Biochemist: The target is a glutaredoxin domain-containing protein from Wallemia ichthyophaga.

Target sequence: MSEAESFIDSMLSHHLIAVVVYSSIPACQAVLDNISLLQIRSKDLVILDLDEFDGEEATELRQYLYKITHRYDMPFVFFRGTDIPSVYGVDKGDFYFSELQQQLYRNGRQ

Starting binder: QELDAEFRRAVDRLWDLALENEDEDVVEEGFESLPPEFSSARARRLFRYVRAIRRAIERAERQ

Co-folded model of the target and the binder:
């Protein structure tokens, strides 16, 4: 568990926006498509695909993600190390996408 | 607990190296000296992290 904790915490500290997906889950692709429209600079974004880990390591990572977010549903989106609940889950409507877009807009003007 | 802090620092350094270098072999070479106190399992996990980290950065670059 401490290895997965270190991996995730370090990733979140290195990037403004972190997205965690399973590439095999279609809902994750829909979120990735929406994120691409925000034109986030590549240095500000990381996209972790849990399908690239073996099953035990992926489970450990997902368990830690649950520990810090209290959510198990994919995908995860973090802004400044804090998950954005509005994009969490199955609803990828304009409201949830608009919340991330609004956060990026506010910080771009600050 | 001391080894856990060392592992976190190793992971932090790995992210730094991977963000500066596109070649996994260069990142791995910059990380060849591991604390001898790490278990074999922990060392192997750290090396597997190199690939996963580079791929995560590359996915974002392709967006």
């Amino acid at each position: 568990m401490s290895e997965a904790e270190s991996f995730i915490d370090s990733m979140l500290s290195h990037h403004l926006i972190a997205v965690v997906v399973y590439s095999s889950i279609p809902a994750c692709q829909a979120v990735l498509d929406n994120i691409s429209l925000l034109q986030i600079r590549s240095k500000d974004l990381v996209i972790l695909d849990l399908d690239e880990f073996d099953g035990e390591e992926a489970t450990e990572l997902r368990q830690y993600l649950y520990k810090i977010t209290h959510r198990y549903d994919m995908p995860f989106v973090f802004f400044r190390g804090t998950d954005i609940p509005s994009v969490y889950g199955v609803d990828k409507g304009d409201f949830y996408f608009s919340e991330l877009q609004q956060q990026l807009y506010r910080n771009g003007r600050q | 607990q001391e080894l856990d802090a060392e592992f976190r620092r190793a992971v932090d350094r790995l992210w730094d190296l991977a963000l500066e270098n596109e070649d996994e072999d260069v990142v791995e070479e910059g990380f060849e000296s591991l604390p001898p106190e790490f278990s074999s399992a922990r060392a192997r996990r750290l090396f597997r992290y190199v690939r996963a980290i580079r791929r995560a950065i590359e996915r974002a670059e392709r967006q």

Structural biologist: The structures and binding effects we discuss are all computed, not measured.

Biochemist: The first step is binder Arg48 to Asn, replacing a salt bridge to target Glu57. Does it help, hurt or make no difference?

Structural biologist: It is predicted to be neutral. Asn only grazes Glu57, so that bridge seems dispensable. The starting design remains the baseline.

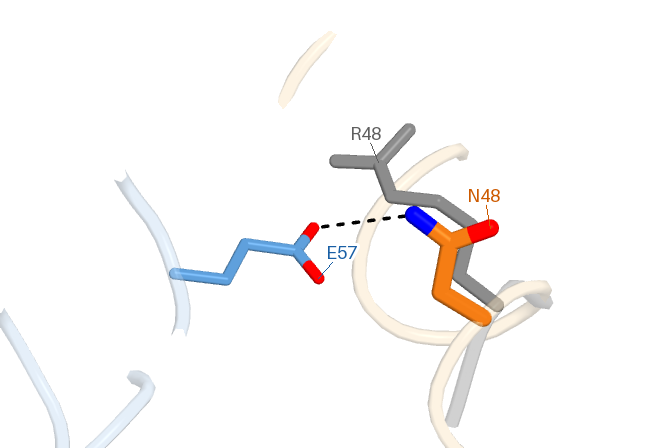
Arg48 to Asn beside target Glu57, with the old side chain gray, the new one orange and the target blue. Throughout, dashed lines are the polar contacts of just the one model drawn; only those that persist from model to model count as bonds in the text.

Biochemist: Now pair Arg48 to Asn with Arg45 to Asp. Arg45 lies against target Glu3 and forms salt bridges with Glu57 and Glu60. Is binding lower or higher?

Structural biologist: Much lower in the prediction, with no reliable placement of the binder. Since Arg48 to Asn is tolerated alone, the likely cause is Asp45 bringing negative charge to an acidic patch.

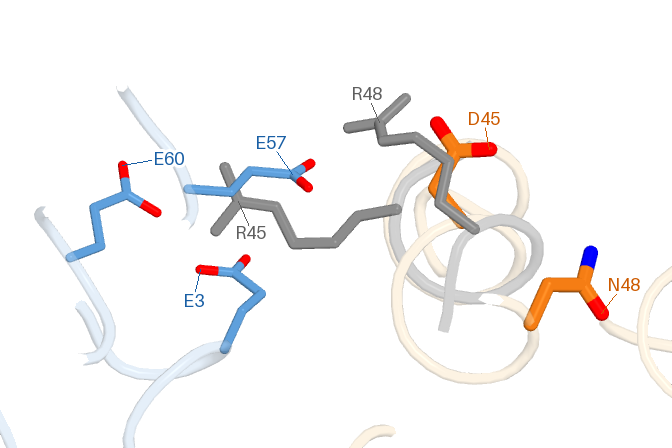
Arg45 to Asp and Arg48 to Asn, overlaid on the earlier pose, with target Glu3, Glu57 and Glu60.

Biochemist: In the binder's first helix, Arg8 rests on target Ser6, Asp9 and Ser10, and Leu19 on His14. Which binds more tightly, the baseline or Arg8 to Tyr with Leu19 to Phe?

Structural biologist: The baseline, by a wide predicted margin. The variant's position is uncertain. Rings may fit this polar surface poorly, but neither mutation can be singled out.

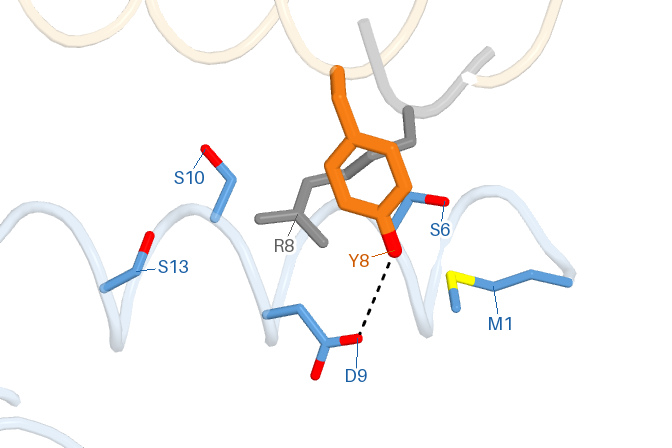
Arg8 to Tyr near target Ser6, Asp9 and Ser10.

Biochemist: How do you rate Phe7 to Tyr with Glu61 to Val? Binder Phe7 contacts target Glu3 and Ser6, while Glu61 meets Ser42.

Structural biologist: They are predicted to hurt badly. No dependable pose emerges, so contacts cannot tell us whether the added hydroxyl or the lost carboxylate is responsible.

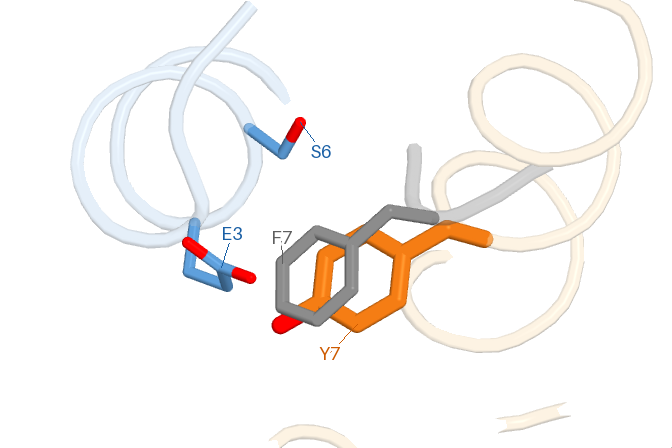
Phe7 to Tyr beside target Glu3 and Ser6.

Biochemist: Binder Asp12 hydrogen-bonds to target Ser10 and sits against His14. Does Asp12 to Lys lower or raise affinity?

Structural biologist: It lowers the computed affinity sharply. Lys hardly reaches either residue, and binder Arg8 and Trp15 lose some packing. The site apparently favors a short hydrogen-bond acceptor over a long, positive side chain.

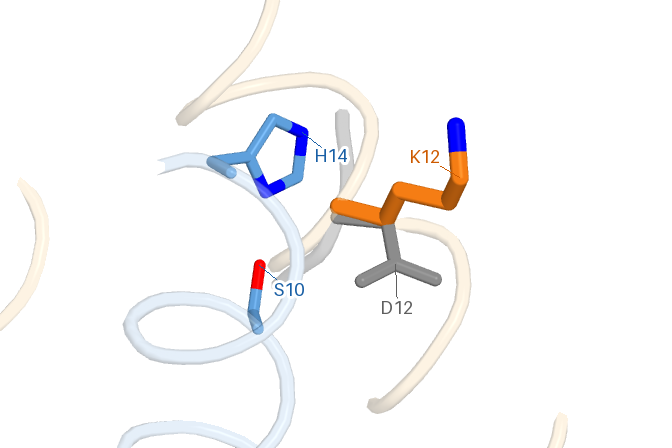
Asp12 to Lys with target Ser10 and His14.

Biochemist: Binder Trp15 spans target Phe7, Ser10, Met11, His14, His15 and Val46. How does Trp15 to Leu compare with the baseline?

Structural biologist: The baseline is expected to bind far more tightly. Leu retains only Ser10 and His14. It is probably too small to reach the hydrophobic side chains that the indole covers.

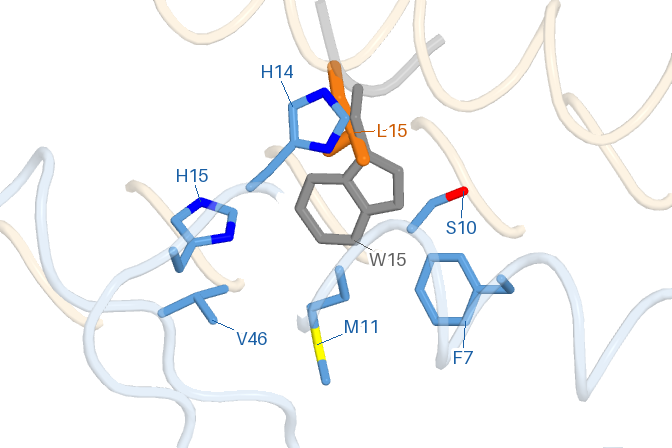
Trp15 to Leu among target Phe7, Ser10, Met11, His14, His15 and Val46.

Biochemist: Glu37, in the binder's second helix, has no lasting contact with the target. Is Glu37 to Leu helpful, harmful or neutral?

Structural biologist: Helpful, by prediction, and it becomes the baseline. Leu makes no steady contact either, though binder Arg42 gains packing against target Glu3. The contacts leave the improvement largely unexplained.

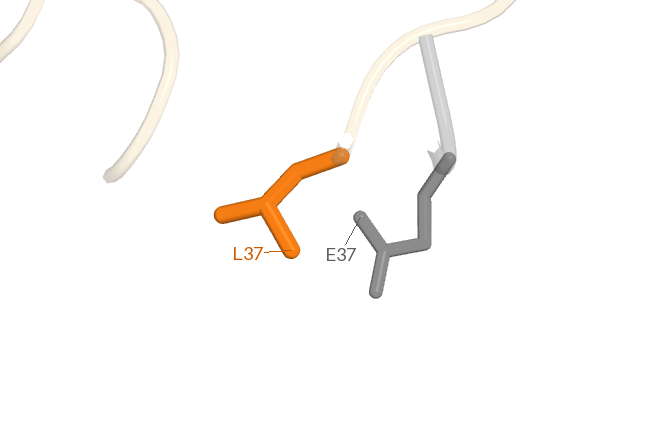
Glu37 to Leu, with no target residue close enough to show.

Biochemist: In the binder's third helix, Ala60 lies on the target strand at Leu45, Val46 and Ile47, and Glu61 skims Ser42. Is binding lower or higher with Ala60 to Gly and Glu61 to Arg?

Structural biologist: Predicted binding is lower. Arg settles against Ser42, while Gly only brushes Leu45 and Ile47. Either the lost methyl or the reversed charge could matter.

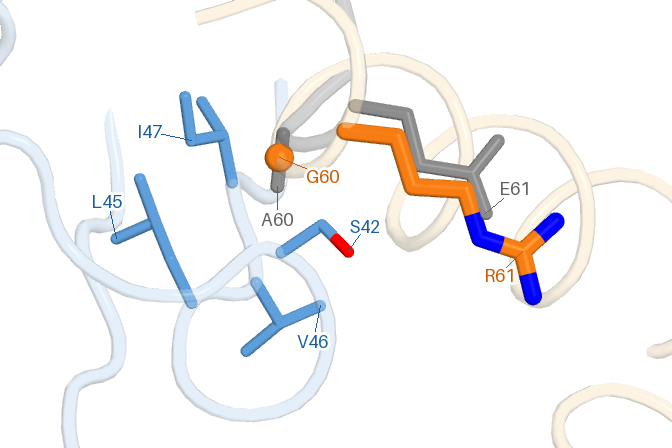
Ala60 to Gly and Glu61 to Arg with target Ser42, Leu45, Val46 and Ile47.

Biochemist: Compare the baseline with Leu19 to Gln plus Arg42 to Asn. Leu19 touches target His14, and Arg42 forms a salt bridge with Glu3.

Structural biologist: The baseline is predicted to be much stronger, and the variant cannot be placed with confidence. Losing the charge pair is a plausible cause, though Gln19 may contribute.

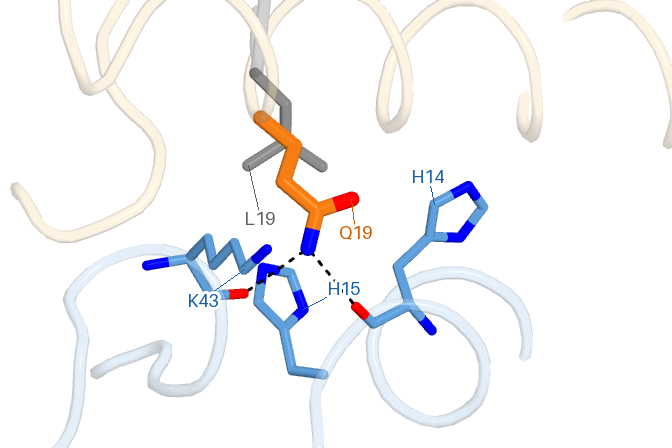
Leu19 to Gln near target His14, His15 and Lys43.

Biochemist: What about Arg42 to Lys, at that same bridge, with Ile53 to Phe? Binder Ile53 leans on target Phe7.

Structural biologist: The pair is predicted to hurt greatly, again leaving the pose unresolved. Lys keeps the charge but may miss arginine's geometry, or Phe may crowd the target's ring.

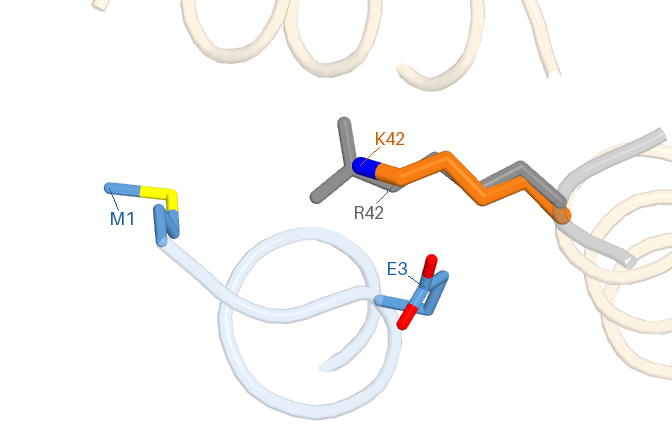
Arg42 to Lys near target Met1 and Glu3.

Biochemist: Take Arg48 to Lys, opposite target Glu57, with Gln63 to Leu. Gln63 ends the binder, against target Ser36 and Ile47. Lower or higher?

Structural biologist: Modelled binding is lower. Yet Lys bridges to both Asp54 and Glu57 on the target, and Leu adds Leu32 and Ile35. Those richer contacts do not explain the decline.

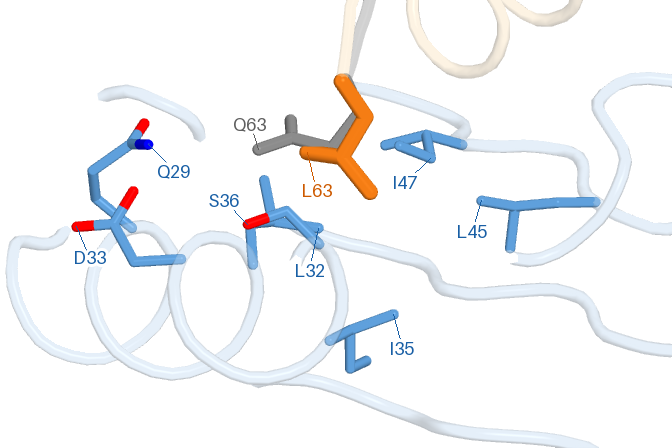
Gln63 to Leu near target Leu32, Ile35, Ser36 and Ile47.

Biochemist: Which is tighter, the baseline or Leu19 to Asn with Ile53 to Met? The old residues contact target His14 and Phe7, respectively.

Structural biologist: The variant is predicted to be tighter, and both mutations join the baseline. Asn hydrogen-bonds to target His15, Met stays on Phe7, and binder Asp12 gains a backbone hydrogen bond with His14. A short amide may suit the histidines, and flexible Met may adapt to the ring, but their contributions cannot be separated.

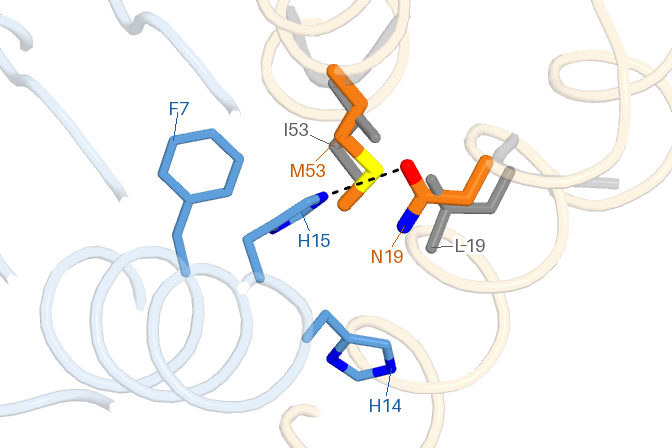
Leu19 to Asn and Ile53 to Met with target Phe7, His14 and His15.

Biochemist: Rate Phe38 to Leu with Gln63 to Ala. Phe38 is in a binder loop with no persistent target contact, and Gln63 rests on target Ile47.

Structural biologist: They hurt severely in the prediction. Leu38 also stays clear of the target, and Ala63 only grazes Ser36, Leu45 and Ile47. Lost terminal packing could matter, or Phe38 may support the binder's own fold.

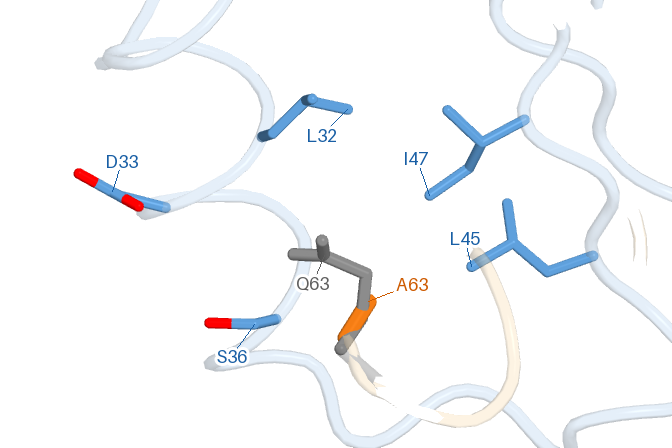
Gln63 to Ala near target Ser36, Leu45 and Ile47.

Biochemist: Binder Ile57 just reaches target Val46, and Ala60 lies on the same strand. Does affinity fall or rise with Ile57 to Val and Ala60 to Gly?

Structural biologist: Neither; it is predicted to be essentially unchanged, so the baseline stays. Both new residues touch the strand lightly. Binder Arg59 loses its bridge to target Asp49, perhaps offset by gains such as binder Tyr49 meeting target Leu61.

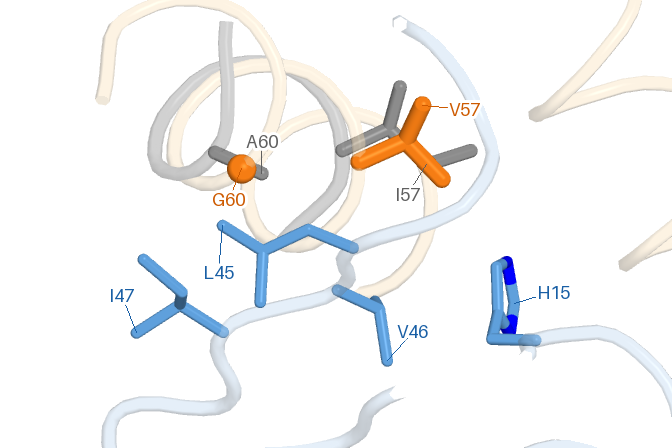
Ala60 to Gly and Ile57 to Val with target His15, Leu45, Val46 and Ile47.

Biochemist: And how does Ile57 to Val, again by target Val46, compare with the baseline when paired with Phe38 to Leu, away from the interface?

Structural biologist: The baseline leads by far in computed binding. Val skims target His15 and Val46, and binder Val11 loses target Ser6, which explains little. Both variants carrying Leu38 fare poorly, while Val57 is tolerated in the previous step, so I suspect a structural role for Phe38.

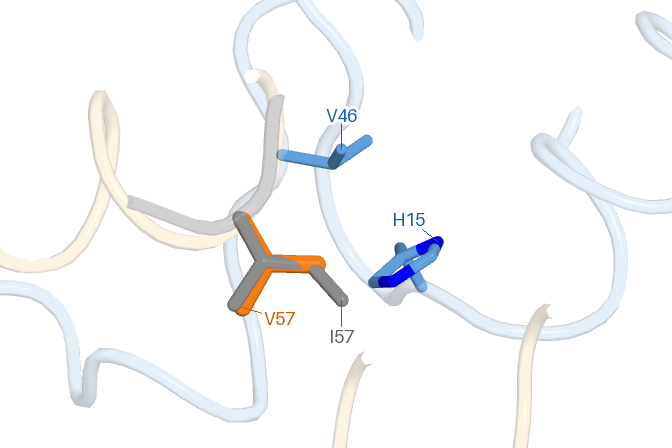
Ile57 to Val near target His15 and Val46.

Biochemist: Binder Tyr49 contacts target Glu3, Phe7 and Phe53 and hydrogen-bonds to the Ala4 backbone. Arg8 covers target Ser6, Asp9 and Ser10. Does Tyr49 to Trp with Arg8 to Ile help or hurt?

Structural biologist: It is expected to hurt considerably. Trp extends to target Leu61 and hydrogen-bonds to Glu57, but the Ala4 bond disappears, and binder Arg45 and Arg48 stop packing against Glu57. Ile8 touches only target Met1. The larger ring may displace its neighbors, or losing Arg8 may dominate.

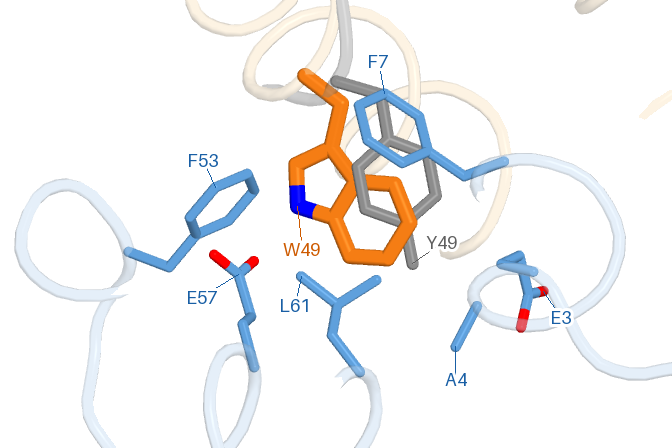
Tyr49 to Trp among target Glu3, Ala4, Phe7, Phe53, Glu57 and Leu61.

Biochemist: Pro35, in the binder's second helix, makes no regular target contact, while Ala60 sits on target Leu45, Val46 and Ile47. Is binding lower or higher after Pro35 to Ala with Ala60 to Gly?

Structural biologist: Higher, as modelled, and this becomes the baseline. Ala35 stays off the target, Gly lightly touches the strand, and binder Arg55 and Arg59 gain packing on target Glu52. Gly60 has accompanied a loss, a tie and a gain, so its partner seems to matter. Ala35 might relax the helix, but it is not tested alone.

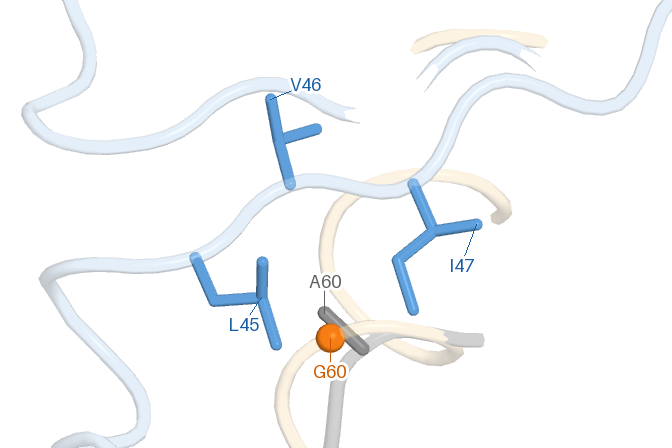
Ala60 to Gly beside target Leu45, Val46 and Ile47.

Biochemist: Neither Glu6, in the binder's first helix, nor Glu22, in a loop, steadily touches the target. Which binds better, the baseline or Glu6 to Leu with Glu22 to Pro?

Structural biologist: They look equivalent in the prediction, so the baseline stands. Both positions remain out of contact, which probably explains the tolerance, although binder Asp4 gains a hydrogen bond to target Ser2.

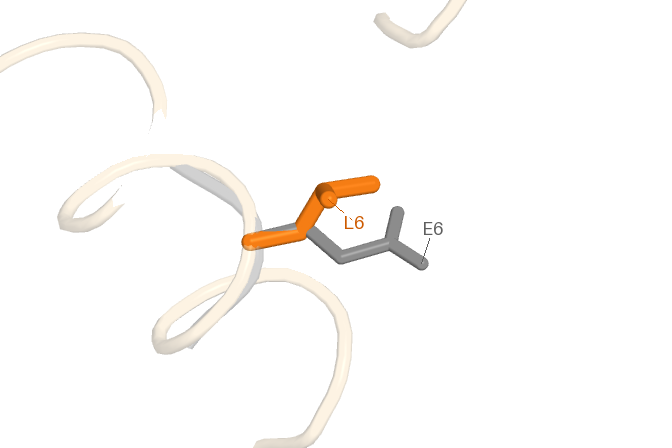
Glu6 to Leu, with no target residue near enough to draw.

Biochemist: Binder Asp16 hydrogen-bonds to target His14. Ala56 touches target Leu48 and makes a backbone-to-backbone hydrogen bond with Ile47. How do you rate Asp16 to Ser with Ala56 to Ile?

Structural biologist: They are predicted to hurt heavily. Ser scarcely reaches His14, and Ile shifts to target Val46, losing the backbone bond. Binder Arg59 also loses its bridge to Asp49. The branched side chain may push the helix off the strand, though the lost Asp16 bond could matter too.

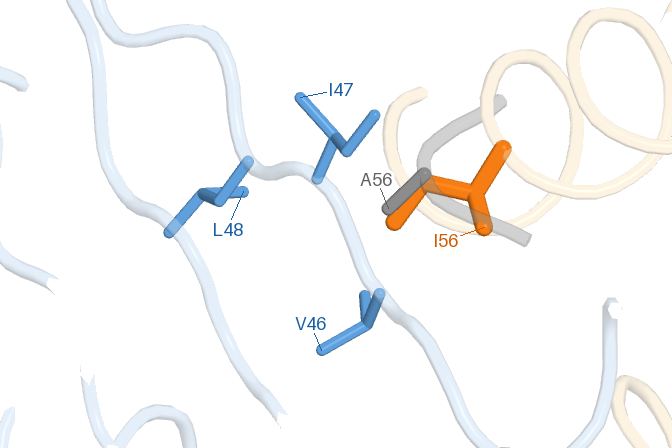
Ala56 to Ile beside target Val46, Ile47 and Leu48.

Biochemist: Which design is best overall?

Structural biologist: The one carrying Leu19 to Asn, Pro35 to Ala, Glu37 to Leu, Ile53 to Met and Ala60 to Gly. It is predicted to bind far better than the start, with a confidently modelled interface.

Final binder: QELDAEFRRAVDRLWDLANENEDEDVVEEGFESLAPLFSSARARRLFRYVRAMRRAIERGERQ

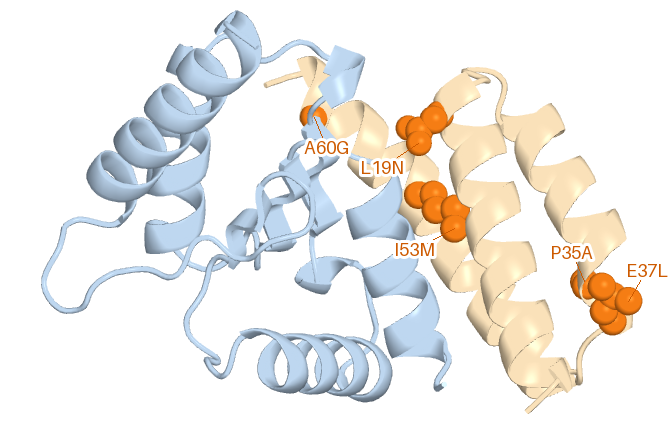
The final complex, with the target pale blue, the binder pale orange and side chains that differ from the start as orange spheres.

Biochemist: So what does this target want from a binder?

Structural biologist: The predictions favor a hydrophobic center with polar edges. Single mutations give the clearest evidence: a large aromatic at binder position 15, covering target Phe7, Met11 and Val46, and a short acceptor at 12, facing Ser10 and His14.

Paired mutations suggest the rest. Binder Tyr49 and Met53 complete the packing around target Phe7, Asp16 and Asn19 hydrogen-bond to the histidines, and a small residue at 56 lets the backbone approach target Ile47. The better designs keep binder Phe7 and Arg8 against the target's first helix, and arginines at 42, 45 and 59 against its acidic residues. Arg48 appears less important.

The predictions argue against negative charge at binder position 45, lysine at 12, a smaller side chain at 15 and, less certainly, bulk at 56 or replacing Phe38. Positions away from the interface deserve attention, as Leu37 shows, and extra contacts alone do not ensure better predicted binding.